Researcher: The target is the anti-sigma factor antagonist from Pontibacter.

Target sequence: MKKKTEEYSAQDFLVKVEQLDKVAVIRLAGELDANTAVAADDALSKAVMAAFEYLLIDCQDLRYISSAGVGVLLSSLHACTEKKIQIIFCGLQPKIKNVFAILGLENIITQTATREEALQYAASSAKPPLK

Starting minibinder: NDDDDSDRRRRRERLEEKFERFFELFEDNGDDDDFVEVFEEFVDDIIDEEARELLIDFFEEFIYSKKNGGDSRIFRFAAPAIKFFFIRVAERQ

Here is the predicted structure of the unmutated complex.
Amino acid sequence: MKKKTEEYSAQDFLVKVEQLDKVAVIRLAGELDANTAVAADDALSKAVMAAFEYLLIDCQDLRYISSAGVGVLLSSLHACTEKKIQIIFCGLQPKIKNVFAILGLENIITQTATREEALQYAASSAKPPLK
Amino acid sequence: NDDDDSDRRRRRERLEEKFERFFELFEDNGDDDDFVEVFEEFVDDIIDEEARELLIDFFEEFIYSKKNGGDSRIFRFAAPAIKFFFIRVAERQ
């Protein structure tokens, strides 16, 4: 299976997209805010289009999220729901995790402490093959 | 059970209408004072202090982006987030 990787970098913000078997993985690093939201949306949209059953958003290096950033993630969540792709967040730092809790997102999304745990979740929860 | 779901749905619909009126005022290139006035009404409806502070931060970023030559794409991302936030917090209160 061929691994595909794409990168975007502006200021302290980085988006990296890869495909690991049946899981599309996107890593967000730095600050997701008004200055980076358009680039993040472009990259997330591509990751959603590349995903089969799972989209893993690795947030271990995501240090800040603004209202624009939340909007980008909500757009991705909506798109994944329409395509029946399960989104999994991992590595949320305490500040970001608190934002998600306040917004009530913790009850809507799957989140894990680490990327490995998210991949294990995807492996154990895989949907039956479509025939 | 059904009554609880129906009450929750009605509250959500009223909140969505309130937010849509707020959003319309903003899209009409309304004065920042109009926007702040509606924002203050939203803040007054939020009981949880931590949620109130987050809403304030979201609105301040939104205002700052608009005043500094805000890109309409930034508005398109932030407005749904603020709507989502307001509705979700209000539903839990």

Modeller: All structures and binding outcomes here are computed predictions, not laboratory measurements.

Researcher: What happens with binder replacements E50D in helix 3 and I74V and P80R in helix 4? Glu50 grazes target Asn98 and Ile102, Ile74 meets target Ala34, and Pro80 brushes target Leu74.

Modeller: Predicted binding is greatly improved, making this variant the incumbent. Asp50 rests against target Ile102, Val74 keeps its contact, and Arg80 lies along target Leu74 and Ser75, hydrogen-bonding to the serine. Removing proline may also steady the helix, though no replacement is isolated.

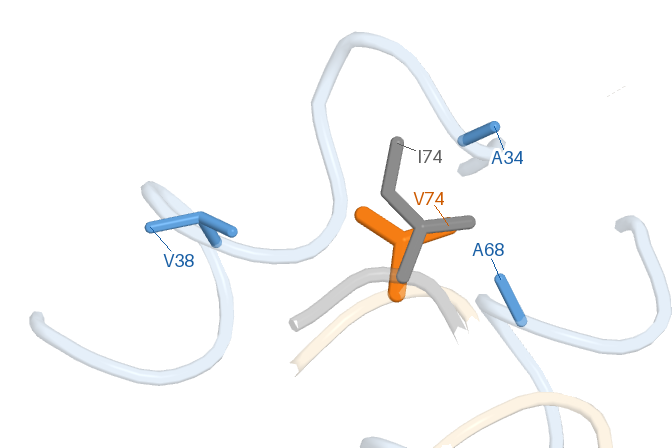
I74V near target Ala34, Val38 and Ala68, with the old side chain gray, the new orange and target residues blue. Here and below, any dashes link polar atoms that lie close in one sampled model; the description keeps to bonds found in a majority of the models.

Researcher: And L54I, R73Y and F77L? Helix 3's Leu54 touches target Val99, Ile102 and Leu103. In helix 4, Arg73 meets target Val38 and salt-bridges Asp42, while Phe77 covers target Ala37, Asp41, Ala68, Gly71 and Val72.

Modeller: This variant is less likely to bind, by the model, so the incumbent stays. Tyr73 hydrogen-bonds to target Asp41, but Ile54 retains only target Val99, and Leu77 only target Gly71 and Val72. The combined loss of packing may be responsible.

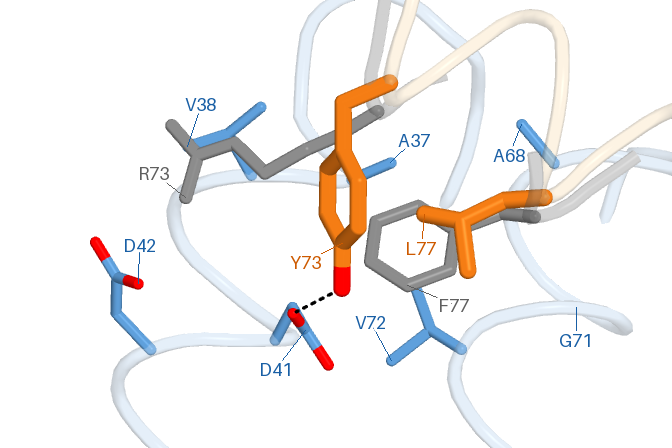
F77L and R73Y near target Asp41, Asp42, Gly71 and Val72.

Researcher: What about F58Y, E61A and F84K? In helix 3, Phe58 contacts target Ser67, Val70 and Leu103, and Glu61 meets target Ser66 and hydrogen-bonds to Ser67. Helix 4's Phe84 touches target Leu74, Leu103, Leu105 and Ile108.

Modeller: Predicted binding is reduced, and the variant is dropped. Tyr58 trades target Leu103 for Ser66, Ala61 loses the hydrogen bonds, and Lys84 keeps only target Leu74. The added hydroxyl and charge may suit this oily surface poorly.

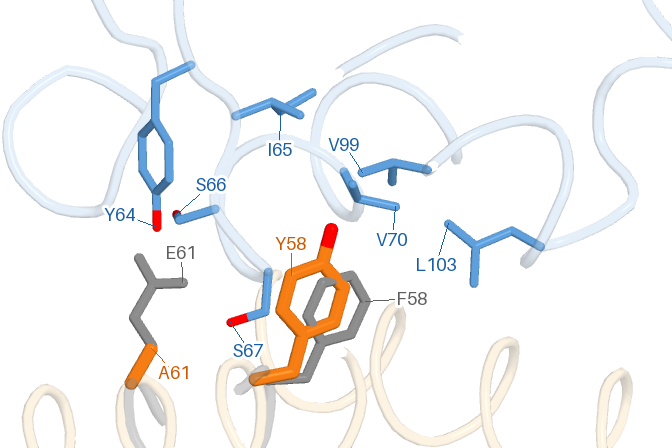
F58Y and E61A near target Ser66, Ser67, Val70 and Leu103.

Researcher: How do D71L and F85Y fare? The binder's loop residue Asp71 touches target Val38, and helix 4's Phe85 meets target Leu103.

Modeller: The incumbent stands, as predicted binding is sharply reduced. Leu71 only skims target Val38, Tyr85 keeps its contact, and binder Asp50 leaves target Ile102. The loop may prefer aspartate, or the hydroxyl may be costly to bury.

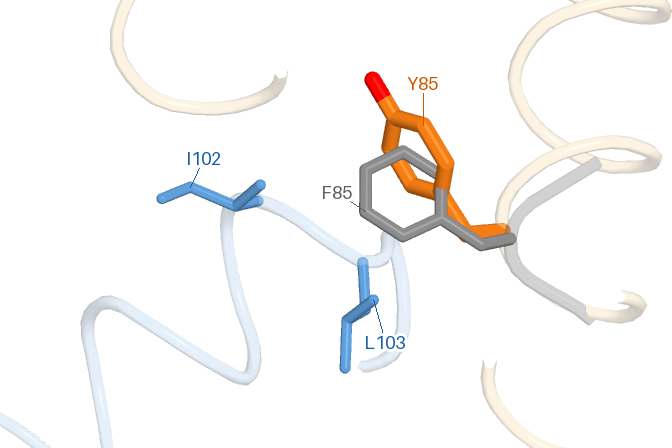
F85Y beside target Ile102 and Leu103.

Researcher: And V74I with R80Y? Val74 touches target Ala34, while Arg80 spans target Leu74 and Ser75.

Modeller: Predicted binding is essentially unchanged, and neither is kept. Ile74 adds target Val38, and Tyr80 preserves the packing without the hydrogen bond. This suggests the earlier gain does not strictly require valine or arginine.

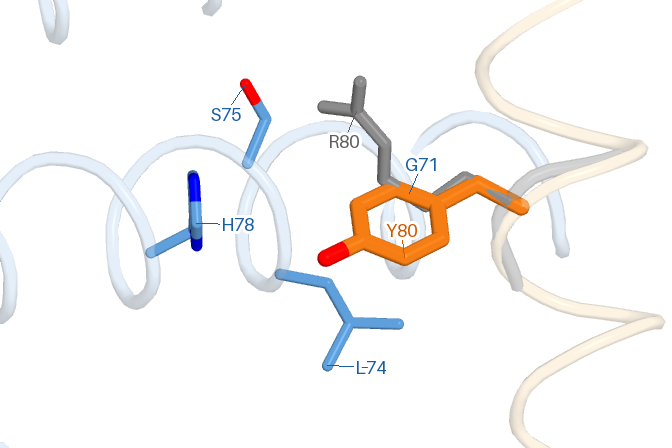
R80Y near target Leu74, Ser75 and His78.

Researcher: What of D50L and E61R, where Asp50 meets target Ile102 and Glu61 bonds to target Ser67?

Modeller: The variant is about as likely to bind, by the model, and is set aside. Leu50 keeps its contact, while Arg61 merely grazes target Tyr64. The glutamate's bonds seem dispensable here, perhaps offset by binder Ile82 and Phe85 reaching target Ser67 and Val70, respectively.

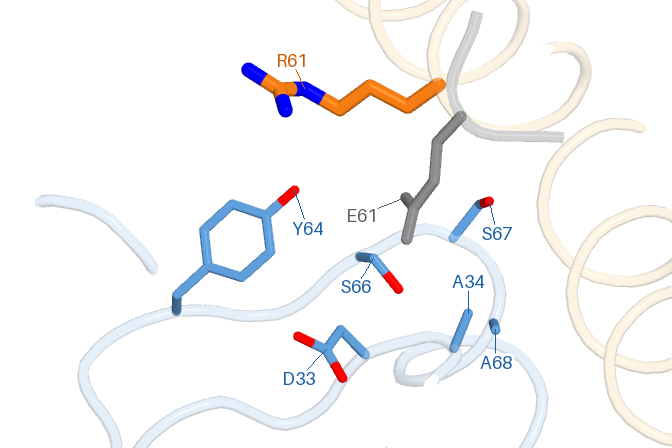
E61R near target Tyr64, Ser66 and Ser67.

Researcher: And E61D, F77Y and A81S? Glu61 bonds to target Ser67, Phe77 covers the patch around target Asp41, and helix 4's Ala81 sits against target Ser67 and Val70.

Modeller: Predicted binding holds level, so the incumbent remains. Asp61 preserves the hydrogen bonds, Tyr77 adds one to target Asp41, and Ser81 bonds to the backbone of target Ser67 and Gly71. These bonds may only repay the cost of shedding water.

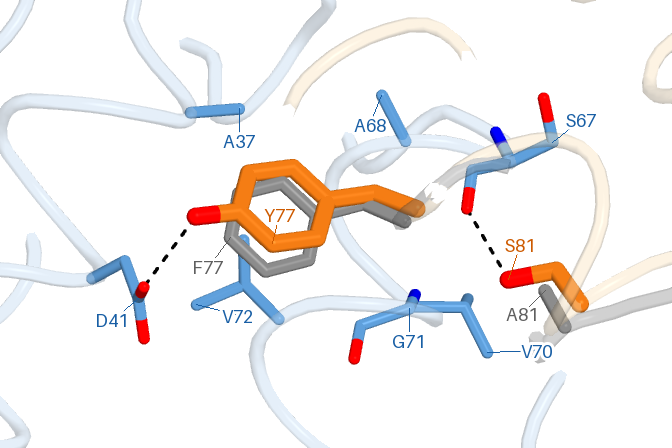
F77Y and A81S near target Asp41, Ser67 and Gly71.

Researcher: What about F58T, E61T and, in helix 4, A78Y? All the old residues contact target Ser67, with Phe58 also reaching target Val70 and Leu103.

Modeller: Binding is far less likely, by the model, and none is retained. Thr58 hydrogen-bonds to target Ser67 but loses the hydrophobic contacts, Thr61 disengages, and Tyr78 extends to target Ala34 and Ala68. Losing the phenyl ring plausibly hurts, and tyrosine may be too bulky.

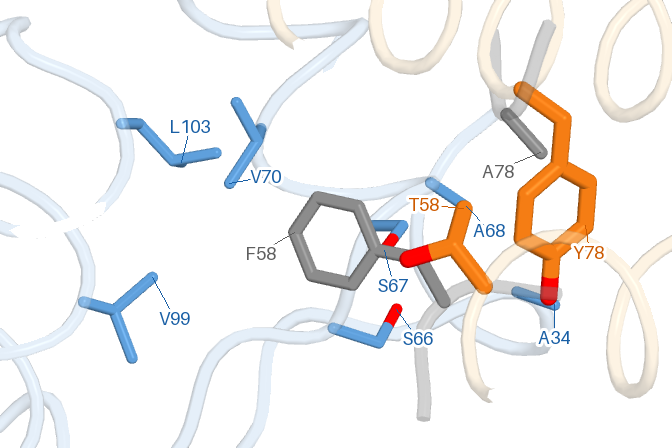
F58T and A78Y near target Ala34, Ser67, Ala68 and Val70.

Researcher: How about L15I, A78I and F85T? Helix 1's Leu15 has no lasting target contact, Ala78 touches target Ser67, and Phe85 meets target Leu103.

Modeller: Predicted binding is improved, and this becomes the incumbent. Ile78 adds target Ala68, Thr85 still reaches target Leu103, and Ile15 stays off the interface. Isoleucine may fill the space at 78 more snugly, but the credit cannot be divided.

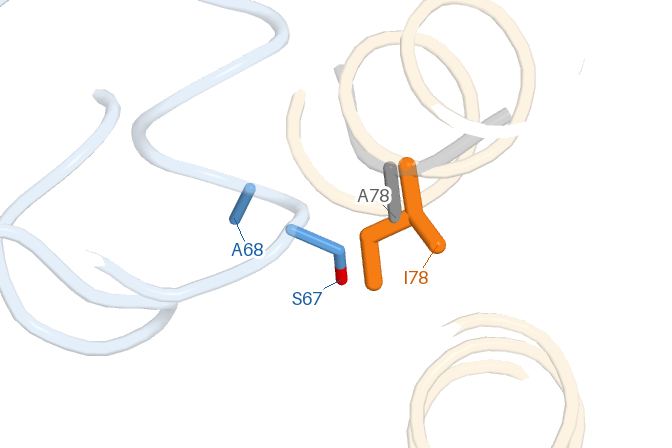
A78I beside target Ser67 and Ala68.

Researcher: And D71M, R73M and A81F? Asp71 now grazes target Val38, Arg73 salt-bridges target Asp41 and Asp42, and Ala81 faces target Ser67 and Val70.

Modeller: Predicted binding is greatly reduced, leaving the incumbent in place. The model cannot place this variant reliably, so its contacts are unknown. Phenylalanine may overcrowd the spot where helix 4 approaches the target.

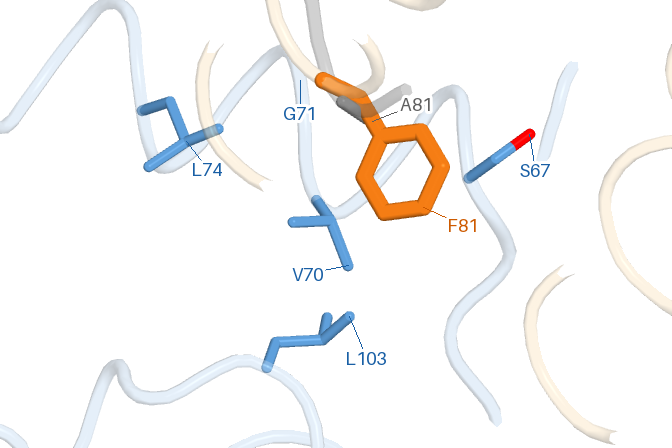
A81F with target Ser67, Val70, Gly71 and Leu74.

Researcher: What do A51E and R88P do? Helix 3's Ala51 brushes target Ile102. Helix 4's Arg88 bonds to the backbone of target Gly104 and touches Ile108.

Modeller: They make binding much less likely, by the model, and are discarded. Glu51 remains peripheral and Pro88 loses contact, while binder Thr85 leaves target Leu103 and binder Arg92 loses its bond to target Ile102. Proline probably distorts this end of the helix.

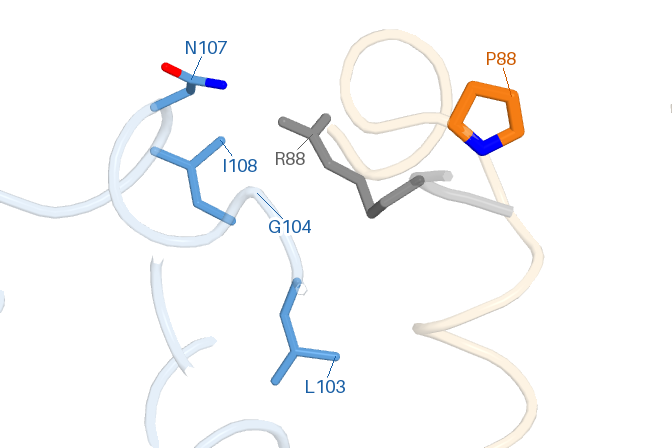
R88P near target Leu103, Gly104 and Ile108.

Researcher: And F58I, F77L and T85G? Phe58 touches target Ser67 and Leu103, Phe77 covers its patch around target Asp41, and Thr85 meets target Leu103.

Modeller: Predicted binding falls steeply, so the incumbent holds. Ile58 loses target Leu103, Gly85 hardly reaches it, and Leu77 gives up target Asp41 and Ala68. Uncovering target Leu103 is a likely cost, and glycine may loosen the helix.

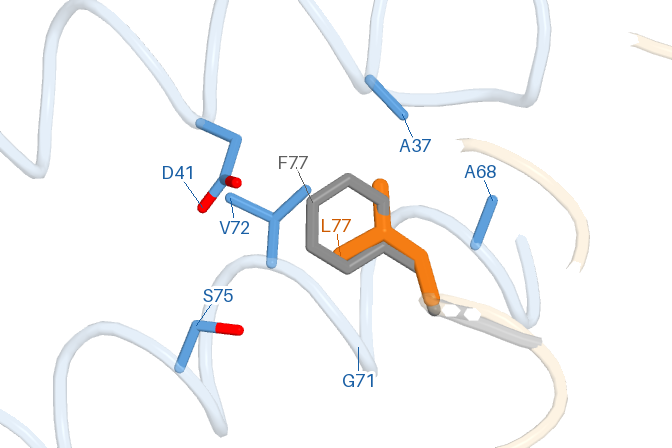
F77L near target Ala37, Asp41, Ala68 and Val72.

Researcher: What about A51I, L54W and R73E? Ala51 skims target Ile102, Leu54 contacts target Ile102 and Leu103, and Arg73 pairs with target Asp41 and Asp42.

Modeller: This variant is far less likely to bind, by the model, and is dropped. Ile51 gains nothing, Trp54 exchanges target Leu103 for Val99, and Glu73 loses the salt bridges. Repulsion from the aspartates and an ill-fitting tryptophan could both contribute.

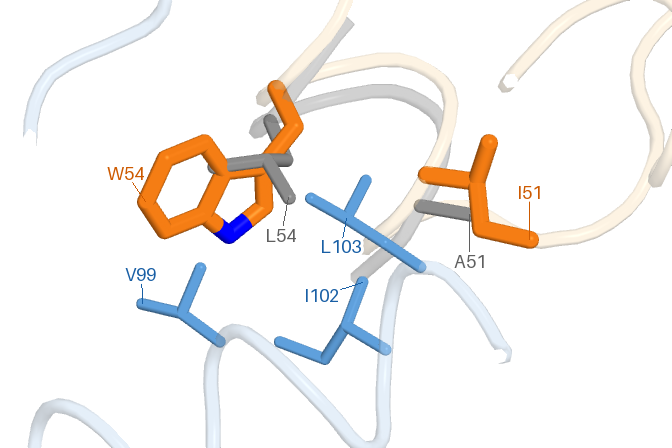
L54W and A51I near target Val99, Ile102 and Leu103.

Researcher: And F77L, F84V and F86L in helix 4? Phe77 covers its usual patch, Phe84 meets target Leu74, Leu103, Leu105 and Ile108, and Phe86 has no persistent target contact.

Modeller: Predicted binding is about the same, and the incumbent stays. Leu77 keeps only target Gly71 and Val72, Val84 only target Leu74, and Leu86 remains uninvolved. Binder Phe58 regains target Val70, but the contacts do not readily explain why so much lost packing is tolerated.

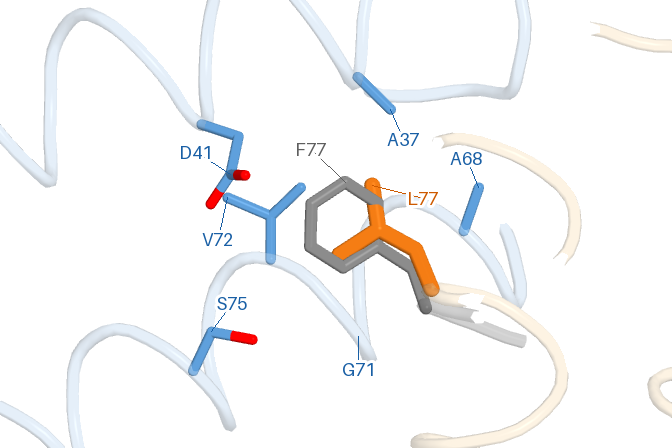
F77L near target Gly71, Val72 and Ser75.

Researcher: How do R73S, F77Y and F84Y fare? Arg73 pairs with the target aspartates, Phe77 lies against target Asp41, and Phe84 covers the target's leucine cluster and Ile108.

Modeller: There is little change in predicted binding, so none carries forward. Ser73 loses the salt bridges, Tyr77 hydrogen-bonds to target Asp41 and adds Val38, and Tyr84 keeps the leucines. The gains at 77 may offset the losses at 73.

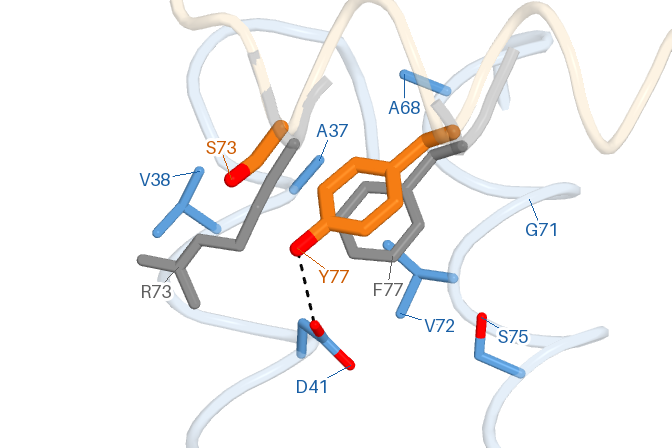
F77Y and R73S near target Ala37, Val38 and Asp41.

Researcher: And F84V with R88Q? Phe84 covers that same cluster, while Arg88 bonds to target Gly104 and touches Ile108.

Modeller: This variant is more likely to bind, by the model, and becomes the incumbent. Val84 keeps only target Leu74, and Gln88 rests on target Gly104 and Ile108. Binder Thr85, Val89 and Arg92 gain target Leu105, Leu103 and the Ala101 backbone, respectively. The helix end may settle more closely, though neither replacement is tested alone.

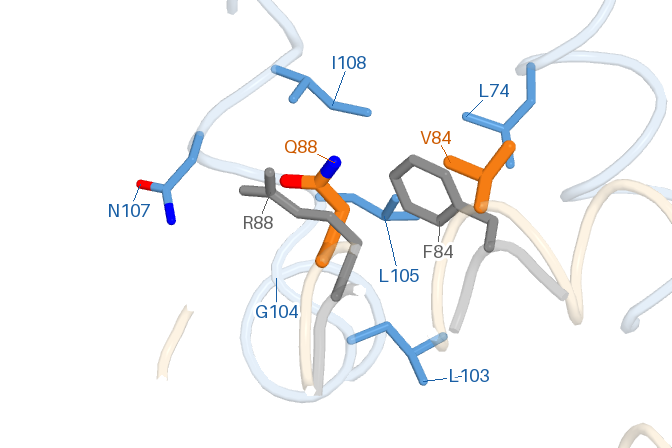
R88Q and F84V near target Leu74, Gly104, Leu105 and Ile108.

Researcher: Which design is best overall?

Modeller: The incumbent, carrying L15I, E50D, I74V, A78I, P80R, F84V, F85T and R88Q. Its predicted binding is greatly improved over the start, and its interface is modelled with confidence.

Final sequence: NDDDDSDRRRRRERIEEKFERFFELFEDNGDDDDFVEVFEEFVDDIIDEDARELLIDFFEEFIYSKKNGGDSRVFRFIARAIKVTFIQVAERQ

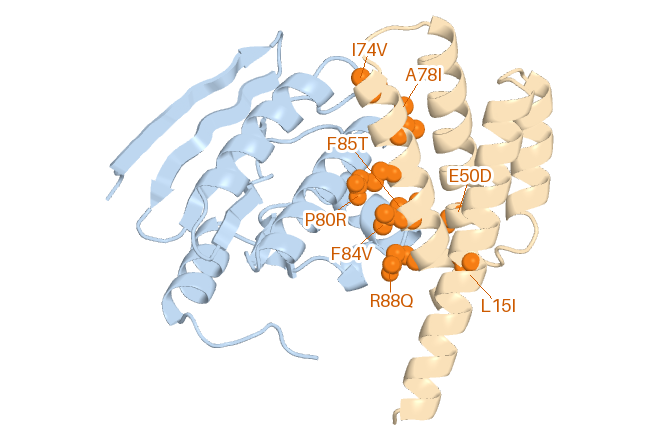
The final complex, with the target pale blue, the binder pale orange and side chains that differ from the start as orange spheres.

Researcher: What does this target want from a binder?

Modeller: Because replacements come in groups, the preferences are inferred. The predictions favor hydrophobic cover of target Val70, Ile102 and Leu103 by binder Leu54 and Phe58 in helix 3; every variant replacing either fares worse.

Along binder helix 4, they favor phenylalanine or tyrosine at 77, with leucine tolerated in one setting, a medium aliphatic residue at 78, a long side chain at 80 reaching target Leu74 and Ser75, and a small one at 81. Binder Val84, Thr85 and Gln88 together suit the target's leucine cluster and its surroundings, with binder Arg92 bonding to nearby target backbone. Binder Arg73 complements target Asp41 and Asp42, although its salt bridges, like binder Glu61's hydrogen bonds, can be spared in some combinations.

The predictions disfavor variants with proline or glycine in helix 4, aromatic bulk at 78 or 81, negative charge at 73, lysine at 84, tyrosine at 85, larger residues at 51 or hydrophobic ones at 71. Extra hydrogen bonds do not necessarily improve predicted binding.